# Editing a minibinder against a phasin family protein

The target is a phasin family protein from Acidiphilium acidophilum.

Target sequence: MTTKPKTIESIEAGAADLMNEGKAKATAGFETTMASMKDGMANAAKGFETQQIKMKETMAKAMKTSEEMMAFTQGNMEAFMKASQIFTSGLQGLSKHIAATTQASVEETVAMTKAIAGVKSVKEAVDLQSGFARTMMEKAMAETGRMTDESMKLTEKVIAPLTARMTLAVEKFGAAL

Starting binder sequence: RRALRALAGDIAQILGMVRGLKRQLRRFRRNNPDDPPFLEIIERFLDREERRMSRRWRRVMRRLR

Backbone model:
């Protein structure tokens, strides 16, 4: 065996082609996902701007009611702006995290494909593939749990400024209760 | 009566803000063909908070009668 057998050389060439095509498709999928997320963020931002305009109109009406109501409406508008900023930043951060995790998984799959192509026995290939499948399943389960936890934490952070305003309103106006 | 009306109005305004966040999330989900599961989790949590705030608003409105 002064050189690799023709059959092995053909398998390695086919694996390289498959890896190159897999990288190209994963890169295209990543770019499409990021473009969709960017467009969704722009639409969300436009919606928040519209809501801010409506809040300013509400504030103008509150000025006819009382100084106390104007101050409370202003505080509520500030809380909404804070909540909107947290929401937008959080969605962007989670979307970037998913994109990064997807890219890392593609890179690990490419590395495993190379490792399998380099083994000399069917048993060795099966062992590598079984180990990889277990590792990827464990990582997927951990990532799902992490994303769930971060999504709940983000929503709690988004709601907190609004809940605080409601608590203040109850304290200020709820004495009649 | 005026304090309760002010409270009801303030709660309604905050409830409207939560509903606004939900509308923007739904638009974001419609524009995202992948619709990752974390978006549904966020929407469910916002639904829960909206319901909590709605119950508080109805309680105040009941006392205005």
């Amino acid at each position: 065996m002064t050189t690799k057998p023709k059959t092995i050389e053909s398998i390695e060439a086919g694996a390289a082609d498959l890896m190159n095509e897999g990288k190209a498709k994963a890169t295209a999928g990543f770019e499409t996902t990021m473009a969709s997320m960017k467009d969704g963020m722009a639409n969300a931002a436009k919606g928040f701007e519209t809501q801010q305009i409506k809040m300013k109109e509400t504030m103008a009406k509150a000025m006819k009611t009382s100084e106390e109501m104007m101050a409370f409406t202003q505080g509520n508008m500030e809380a909404f702006m804070k909540a909107s900023q947290i929401f937008t930043s959080g969605l962007q951060g989670l979307s970037k995290h998913i994109a990064a995790t997807t890219q890392a998984s593609v890179e690990e799959t490419v590395a495993m494909t190379k490792a399998i192509a380099g083994v000399k026995s069917v048993k060795e290939a099966v062992d590598l593939q079984s180990g990889f499948a277990r590792t990827m399943m464990e990582k997927a389960m951990a990532e799902t749990g992490r994303m769930t936890d971060e999504s709940m934490k983000l929503t709690e952070k988004v709601i907190a400024p609004l809940t605080a305003r409601m608590t203040l309103a109850v304290e200020k106006f709820g004495a009649a209760l | 009566r005026r304090a309760l009306r002010a409270l009801a109005g303030d709660i309604a305004q905050i409830l409207g803000m939560v509903r606004g966040l939900k509308r923007q999330l739904r638009r974001f989900r419609r524009n995202n063909p992948d619709d990752p599961p974390f978006l549904e989790i966020i929407e469910r949590f916002l639904d829960r908070e909206e319901r909590r705030m709605s119950r508080r608003w109805r309680r105040v409105m009941r006392r205005l009668r």

All structures and binding effects described here are computed predictions, not measurements.

## The two helices and the loop between them

Q: Round 1 edits the starting binder, our initial incumbent, with I14->W + L46->F + E49->D + R56->E. On the target, I14 touches N76, L162, R165 and M166; L46 touches F87, T155 and I159; E49 meets I159, and R56 meets M166. What follows?

A: The modelled interface deteriorates sharply, leaving no reliable pose. Tryptophan may be too bulky for the enclosed site at 14, though any of the edits could contribute.

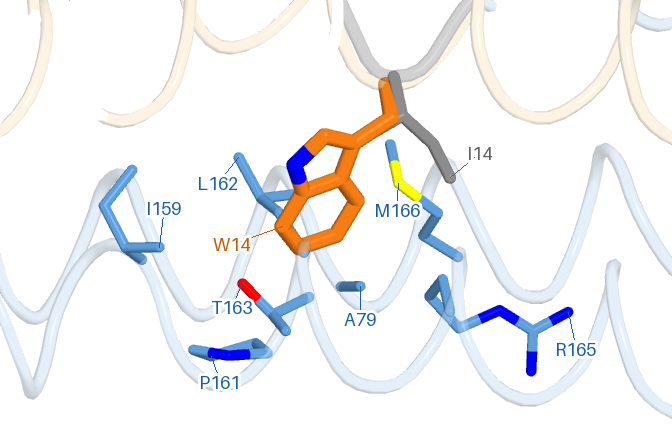
I14->W overlaid on the earlier pose near L162, R165 and M166, with the old side chain gray, the new one orange and target residues blue. In every panel, a dashed line is a polar contact in that particular model; the text follows the consensus of the predictions, so the two can differ.

Q: Round 2 tries F28->L + F38->W + R56->I + R63->W. Binder F28 rests on target G40 and M41, F38 on L94, I98 and M147, and R56 on M166, while R63 grazes L177. Do these hydrophobic replacements suit?

A: This is expected to be a much weaker binder, with no dependable placement. Hydrophobic side chains must also fit, and the larger ring at 38 may not.

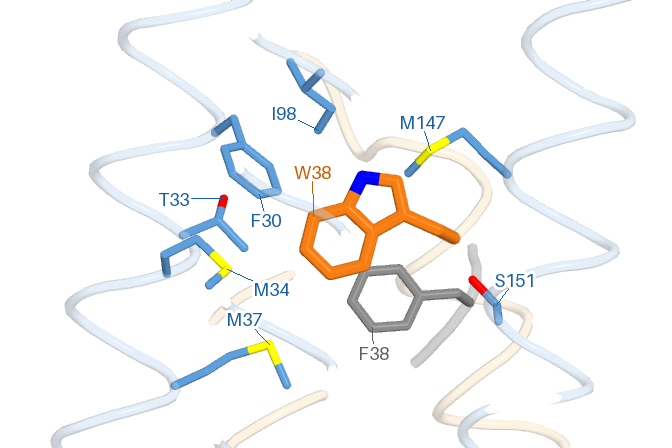
F38->W with target M37, I98 and M147.

Q: Round 3 brings L25->I + F38->I + L46->A + R56->Q. Binder L25 and L46 share target F87, F38 occupies the L94/I98/M147 patch, and R56 reaches M166. What does trimming do?

A: It is expected to hurt badly, and the pose becomes uncertain. Shrinking both 38 and 46 plausibly leaves hydrophobic target surface uncovered.

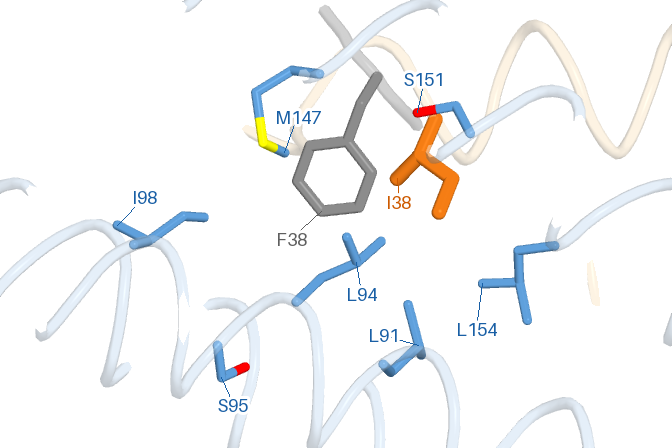
F38->I with target L94, I98 and M147.

Q: Round 4 is D10->E + I14->T + F38->Y + E49->V. Binder D10 hydrogen-bonds to target N76 and touches A169; I14 lies against L162 and M166, F38 against I98, and E49 against I159. How does it fare?

A: Much weaker binding is predicted, without a trustworthy pose. One possible cause is threonine, which is small and polar for the largely hydrophobic site at 14.

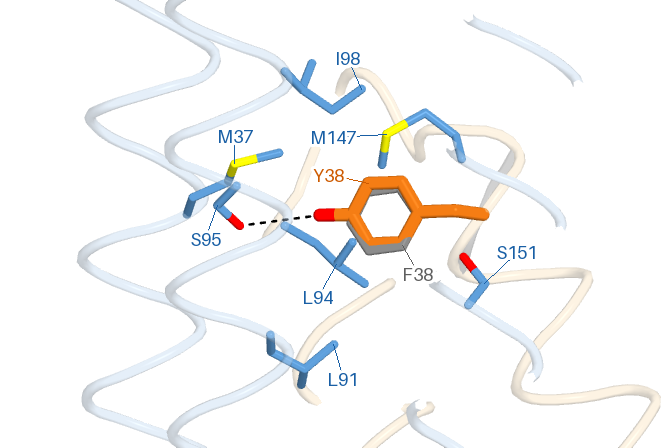
F38->Y with target L94, S95, I98 and M147.

Q: Round 5 combines I11->A + L25->M + F38->W + L46->Q. Binder I11 contacts target M166, L25 and L46 contact F87, and F38 covers L94, I98 and M147. Does the interface gain?

A: The modelled interface deteriorates severely, and no pose is convincing. Alanine at 11 and glutamine at 46 both sacrifice hydrophobic packing, which may explain it.

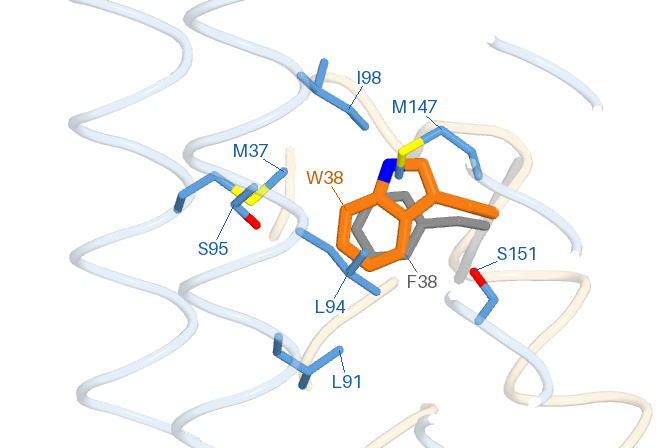
F38->W overlaid on the earlier pose beside target L94, I98 and M147.

Q: Round 6 moves aromatic rings around with L21->F + F28->V + F38->A + R56->F. Binder L21 sits against target F48 and F80, F28 against G40 and M41, F38 against I98, and R56 against M166. Is it a fair exchange?

A: It is expected to hurt greatly, with no clear binding position. Rings added elsewhere probably cannot replace those removed at 28 and 38.

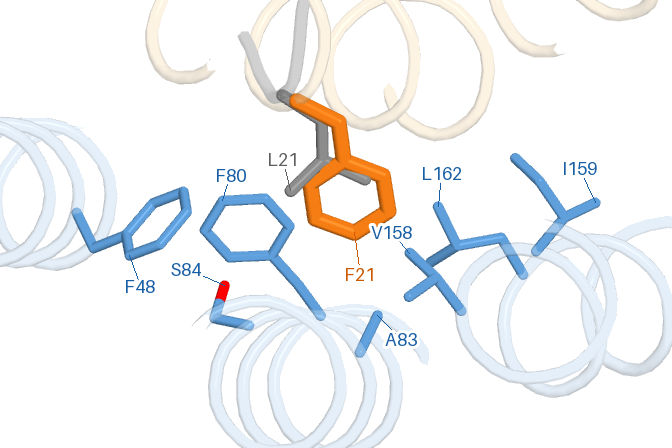
L21->F overlaid on the earlier pose beside target F48 and F80.

## The central helical faces and the patch around target I98

Q: Round 7 makes I14->L + N31->Q + F38->Y + F45->L. Binder I14 adjoins target L162 and M166, N31 brushes N43, F38 covers the I98 patch, and F45 rests on T155. What changes?

A: Predicted binding is about the same, so the incumbent stays. Binder L14 loses target L162 and R56 loses M166, but Q31 settles against N43 and L45 adds M152. Y38 keeps the old contacts. These mostly conservative edits appear tolerated, or their effects cancel.

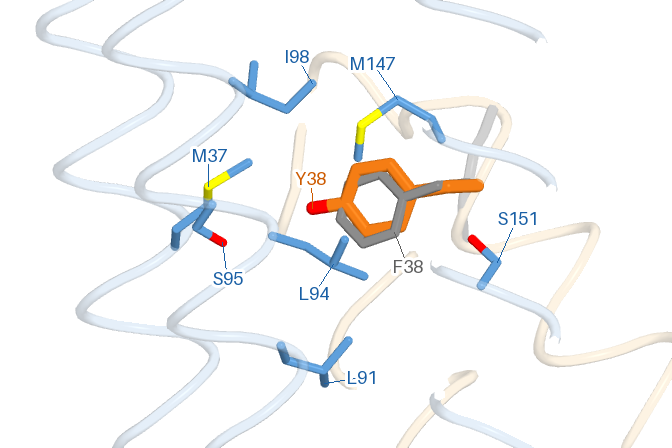
F38->Y with target L94, I98 and M147.

Q: Round 8 tests A6->Q + I14->L + L21->Y + F45->N. On the target, A6 touches F173, I14 spans N76 to M166, L21 meets F48 and F80, and F45 meets T155. Stronger or weaker?

A: A much weaker binder is expected, although Q6 adds target M69 and Y21 hydrogen-bonds to S84 and the F80 backbone. Y21 also reaches target F87, while binder L25 and I42 lose it. Tyrosine may displace useful packing, and N45 puts a polar group where a hydrophobic one was.

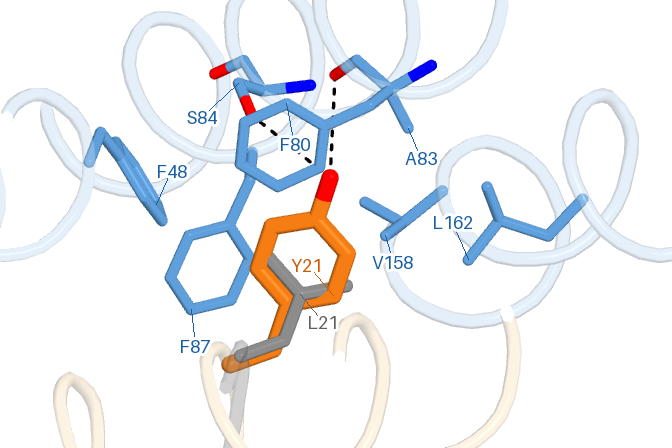
L21->Y with target F48, F80, S84 and F87.

Q: Round 9 applies L4->Q + Q24->E + F38->Y + L46->A. Binder L4 touches target L177, Q24 touches G47 and F48, F38 sits by I98, and L46 bridges F87, T155 and I159. What is the net effect?

A: The modelled interface deteriorates. Binder Y38 gains a hydrogen bond to target S95, but A46 only skims T155, and I42 loses F87. The gap left at 46 is a likely cost.

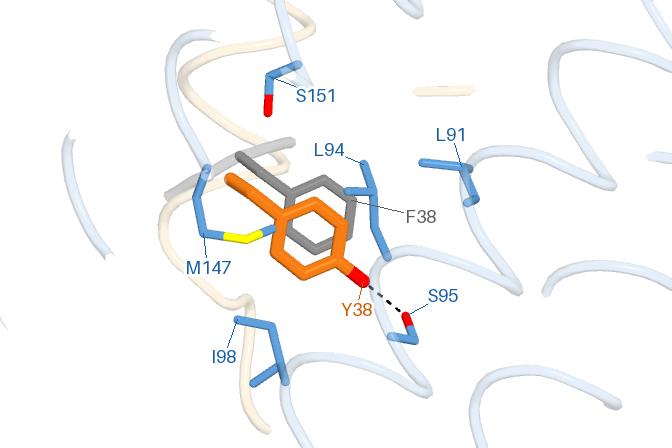
F38->Y with target L94, S95 and I98.

Q: Round 10 offers L7->K + L21->Y + F28->L + D34->P. Binder L7 lies on target A169 and V170, L21 on F48 and F80, and F28 on G40 and M41; loop residue D34 hydrogen-bonds to T33. What happens?

A: The combination is expected to hurt heavily and yields no credible pose. Lysine brings charge to a nonpolar patch, and proline cannot make aspartate's side-chain hydrogen bond. Either could matter.

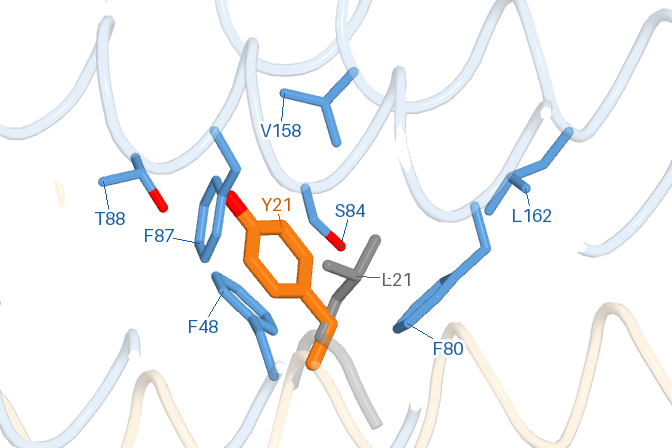
L21->Y overlaid on the earlier pose beside target F48, F80 and F87.

Q: Round 11 introduces G16->W + V18->Y + Q24->N + L39->W. Binder G16 and L39 hardly reach target Q51 and L91; V18 touches I159, and Q24 touches G47 and F48. Does added bulk pay?

A: This is expected to be a weaker binder. W16 gains target K54 and M55, Y18 gains L162, N24 gains A44, and W39 covers L91, L94 and I98. Yet binder I14 loses L162, F38 loses L94 and I41 loses S151, suggesting that the new rings crowd established contacts.

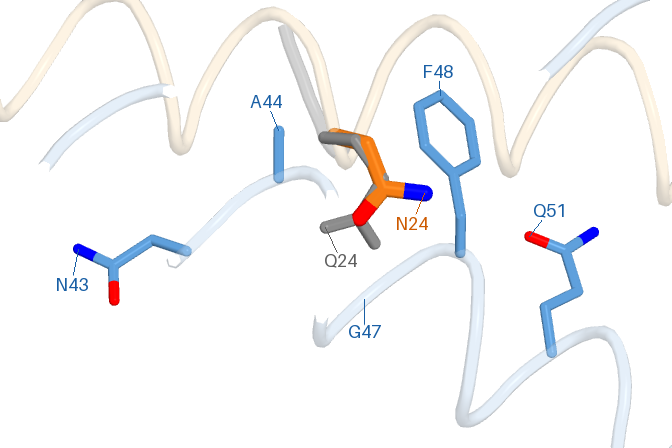
Q24->N with target A44, G47 and F48.

Q: Round 12 uses M17->Q + N31->Q + F38->E + E49->A. Binder M17 nestles among target M55, N76, F80 and L162; N31 grazes N43, F38 covers the I98 patch, and E49 meets I159. Can polar groups serve here?

A: The modelled interface deteriorates drastically, with no settled pose. Burying glutamine at 17 or charged glutamate at 38 would probably cost favorable interactions with water.

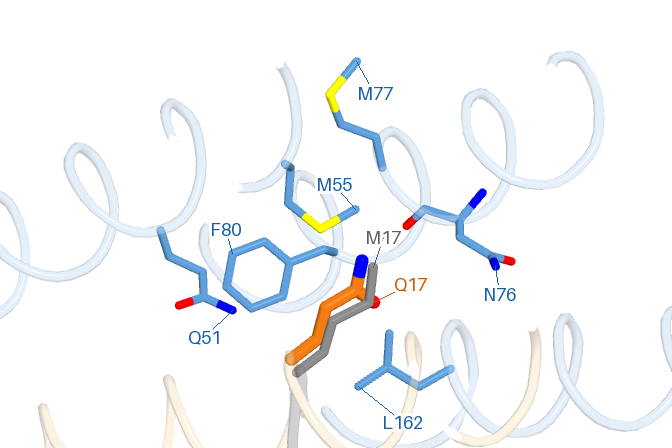
M17->Q overlaid on the earlier pose beside target M55, F80 and L162.

## The surface around target F173 and its neighbors

Q: Round 13 makes A6->M + D10->Q + F38->Y + E49->P. Binder A6 touches target F173, D10 touches A169 and bonds to N76, F38 covers the I98 patch, and E49 meets I159. How does this set do?

A: It is expected to be a stronger binder and becomes the incumbent, with all four edits carried forward. M6 adds target M69. Q10 lies against F72 and F173 and hydrogen-bonds to T73 and N76. Y38 bonds to S95, and P49 keeps I159 despite proline's tendency to disturb helices. Longer reach and fewer charges near hydrophobic surface may help, but no edit is isolated.

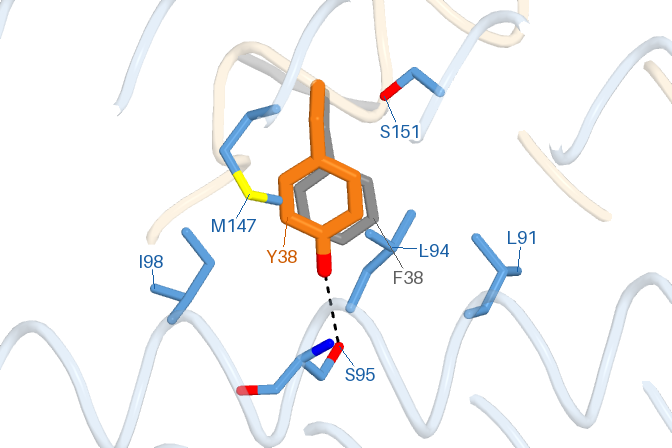
F38->Y with target L94, S95, I98 and M147.

Q: Round 14 gives the new incumbent N31->D + L39->D + I42->M + F45->N. Binder N31 skims target S36, G40 and N43, and L39 skims L91; I42 contacts F87 and S151, and F45 contacts M152 and T155. What do you expect?

A: Predicted binding is far weaker, and the pose is unresolved. Polar groups at 39 and 45 probably suit this hydrophobic face poorly.

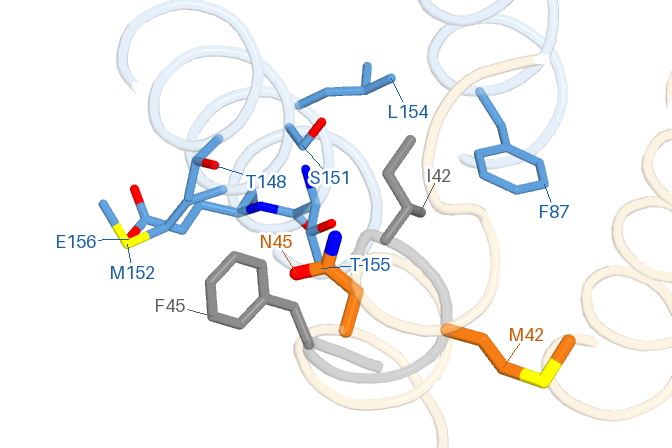
F45->N + I42->M overlaid on the earlier pose beside target F87, M152 and T155.

Q: Round 15 is Q10->N + R27->D + N31->Q + F45->L. Binder Q10 bonds to target T73 and N76, R27 and N31 lightly touch N43, and F45 rests on M152 and T155. Does the balance move?

A: The modelled interface is about as good as before, and the incumbent remains. N10 keeps target N76 but gives up T73, which binder Q13 picks up. D27 has no lasting contact, Q31 bonds to N43, and L45 retains both partners. The exchanges seem to offset each other.

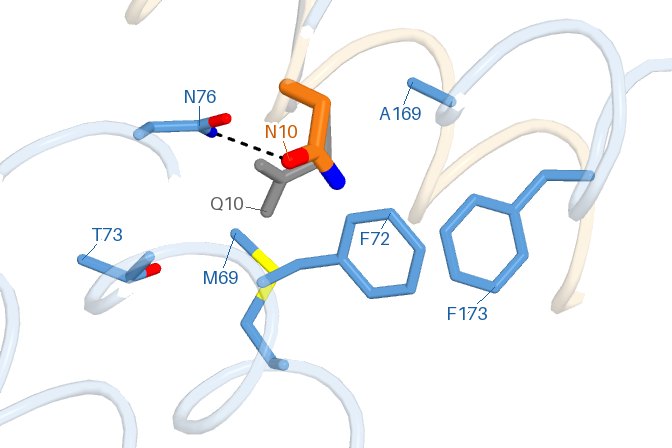
Q10->N with target F72, T73 and N76.

Q: Round 16 tries M6->V + L7->Y + Y38->W + M53->L. On the target, M6 touches M69 and F173; L7 touches A169, V170 and F173; Y38 bonds to S95; and M53 meets M166. Is the fit closer?

A: These edits are expected to hurt substantially. Y7 and W38 touch more of the target, but the pose shifts, the S95 bond disappears, and binder I14 loses N76 and L162. Larger rings may lever the binder out of position.

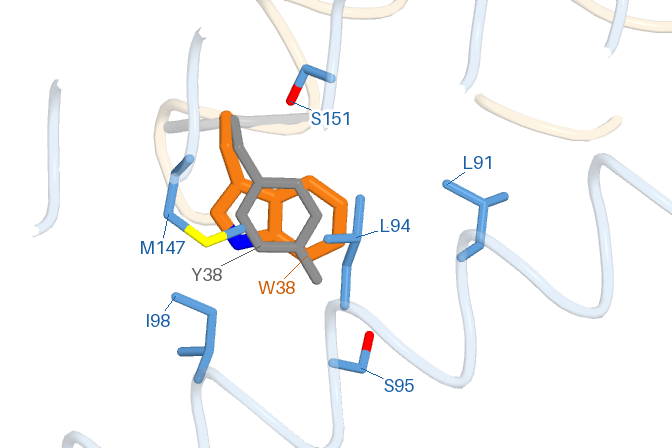
Y38->W, with the old binder overlaid on the new pose, beside target L91, S95 and I98.

Q: Round 17 combines R1->S + I14->L + Q24->M + F45->L. Binder R1 has no stable partner; I14 contacts target N76, L162, R165 and M166, Q24 contacts G47 and F48, and F45 contacts M152 and T155. What results?

A: The modelled interface improves, and this becomes the incumbent with all four edits. S1 stays free, L14 loses target L162, M24 merely brushes S84, and L45 keeps its partners. Elsewhere, binder L4 gains A176, L7 gains L177 and L46 gains I159. Subtle reseating may help, but the edited residues' contacts do not explain the gain.

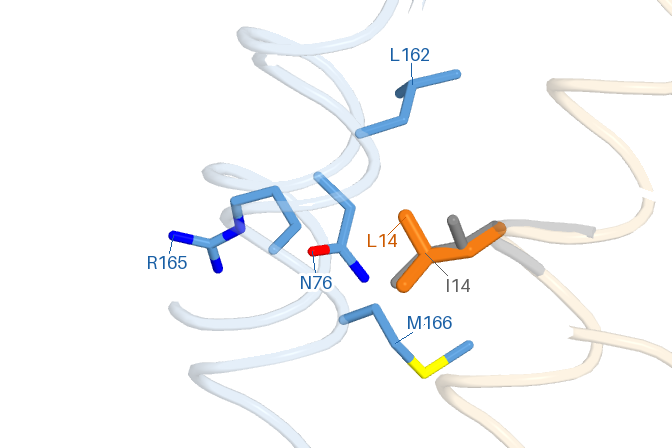
I14->L with target N76, L162, R165 and M166.

Q: Round 18 makes R2->N + L4->G + I11->H + M24->Q. Binder R2 touches target T65, L4 covers A176 and L177, I11 meets M166, and M24 grazes S84. Where does that leave binding?

A: A far weaker binder is expected. N2 and Q24 have no persistent contacts, G4 scarcely reaches target L177, and binder A3 and L7 lose F173 and L177 respectively. H11 still meets M166, and binder R52 gains a salt bridge to target E156. Glycine may loosen the helix while removing hydrophobic packing.

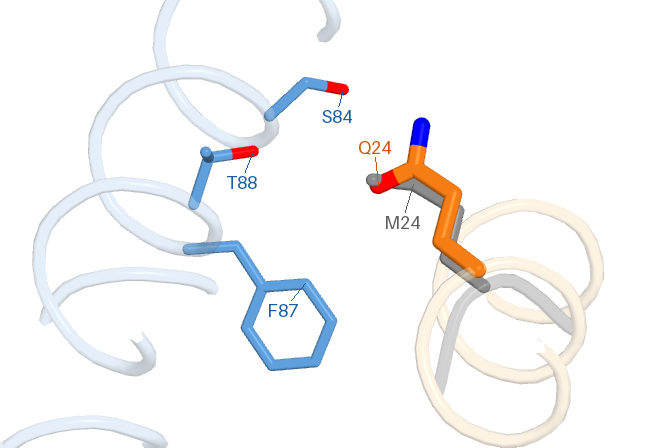
M24->Q with target S84, F87 and T88.

## The whole interface

The best design overall comes from round 17 and is expected to be a stronger binder than the start. It carries R1->S + A6->M + D10->Q + I14->L + Q24->M + F38->Y + F45->L + E49->P.

Its sequence: SRALRMLAGQIAQLLGMVRGLKRMLRRFRRNNPDDPPYLEIIERLLDRPERRMSRRWRRVMRRLR

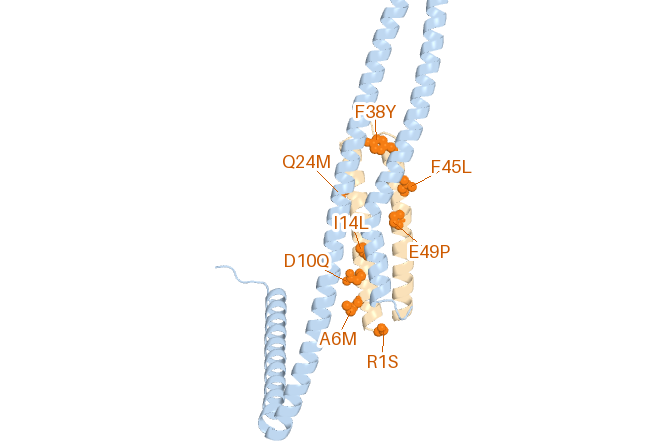
The final complex, with the target pale blue, the binder pale orange and side chains that differ from the start as orange spheres.

The predictions favor a long hydrophobic face with a few well-placed hydrogen bonds. On the first helix, binder L4, M6 and L7 cover target M69, F173 and L177, while I11 and L14 meet M166. M17, L21 and L25 continue across target F80 and F87. Medium-sized nonpolar side chains suit these positions. An amide at binder 10 can bond to target N76, as Q13 does.

On the second helix, they favor tyrosine or phenylalanine at 38 against target L94, I98 and M147, with tyrosine able to bond to S95. Binder I42, leucine or phenylalanine at 45, and L46 cover target F87, M152, T155 and I159.

They disfavor sets containing tryptophan, small residues or charge at 38, aromatics at 21, asparagine at 45, or replacements of L4, L7, I11 or L46. Because edits always come in groups, these preferences are inferences. Extra contacts alone do not predict stronger binding, especially when they displace existing packing.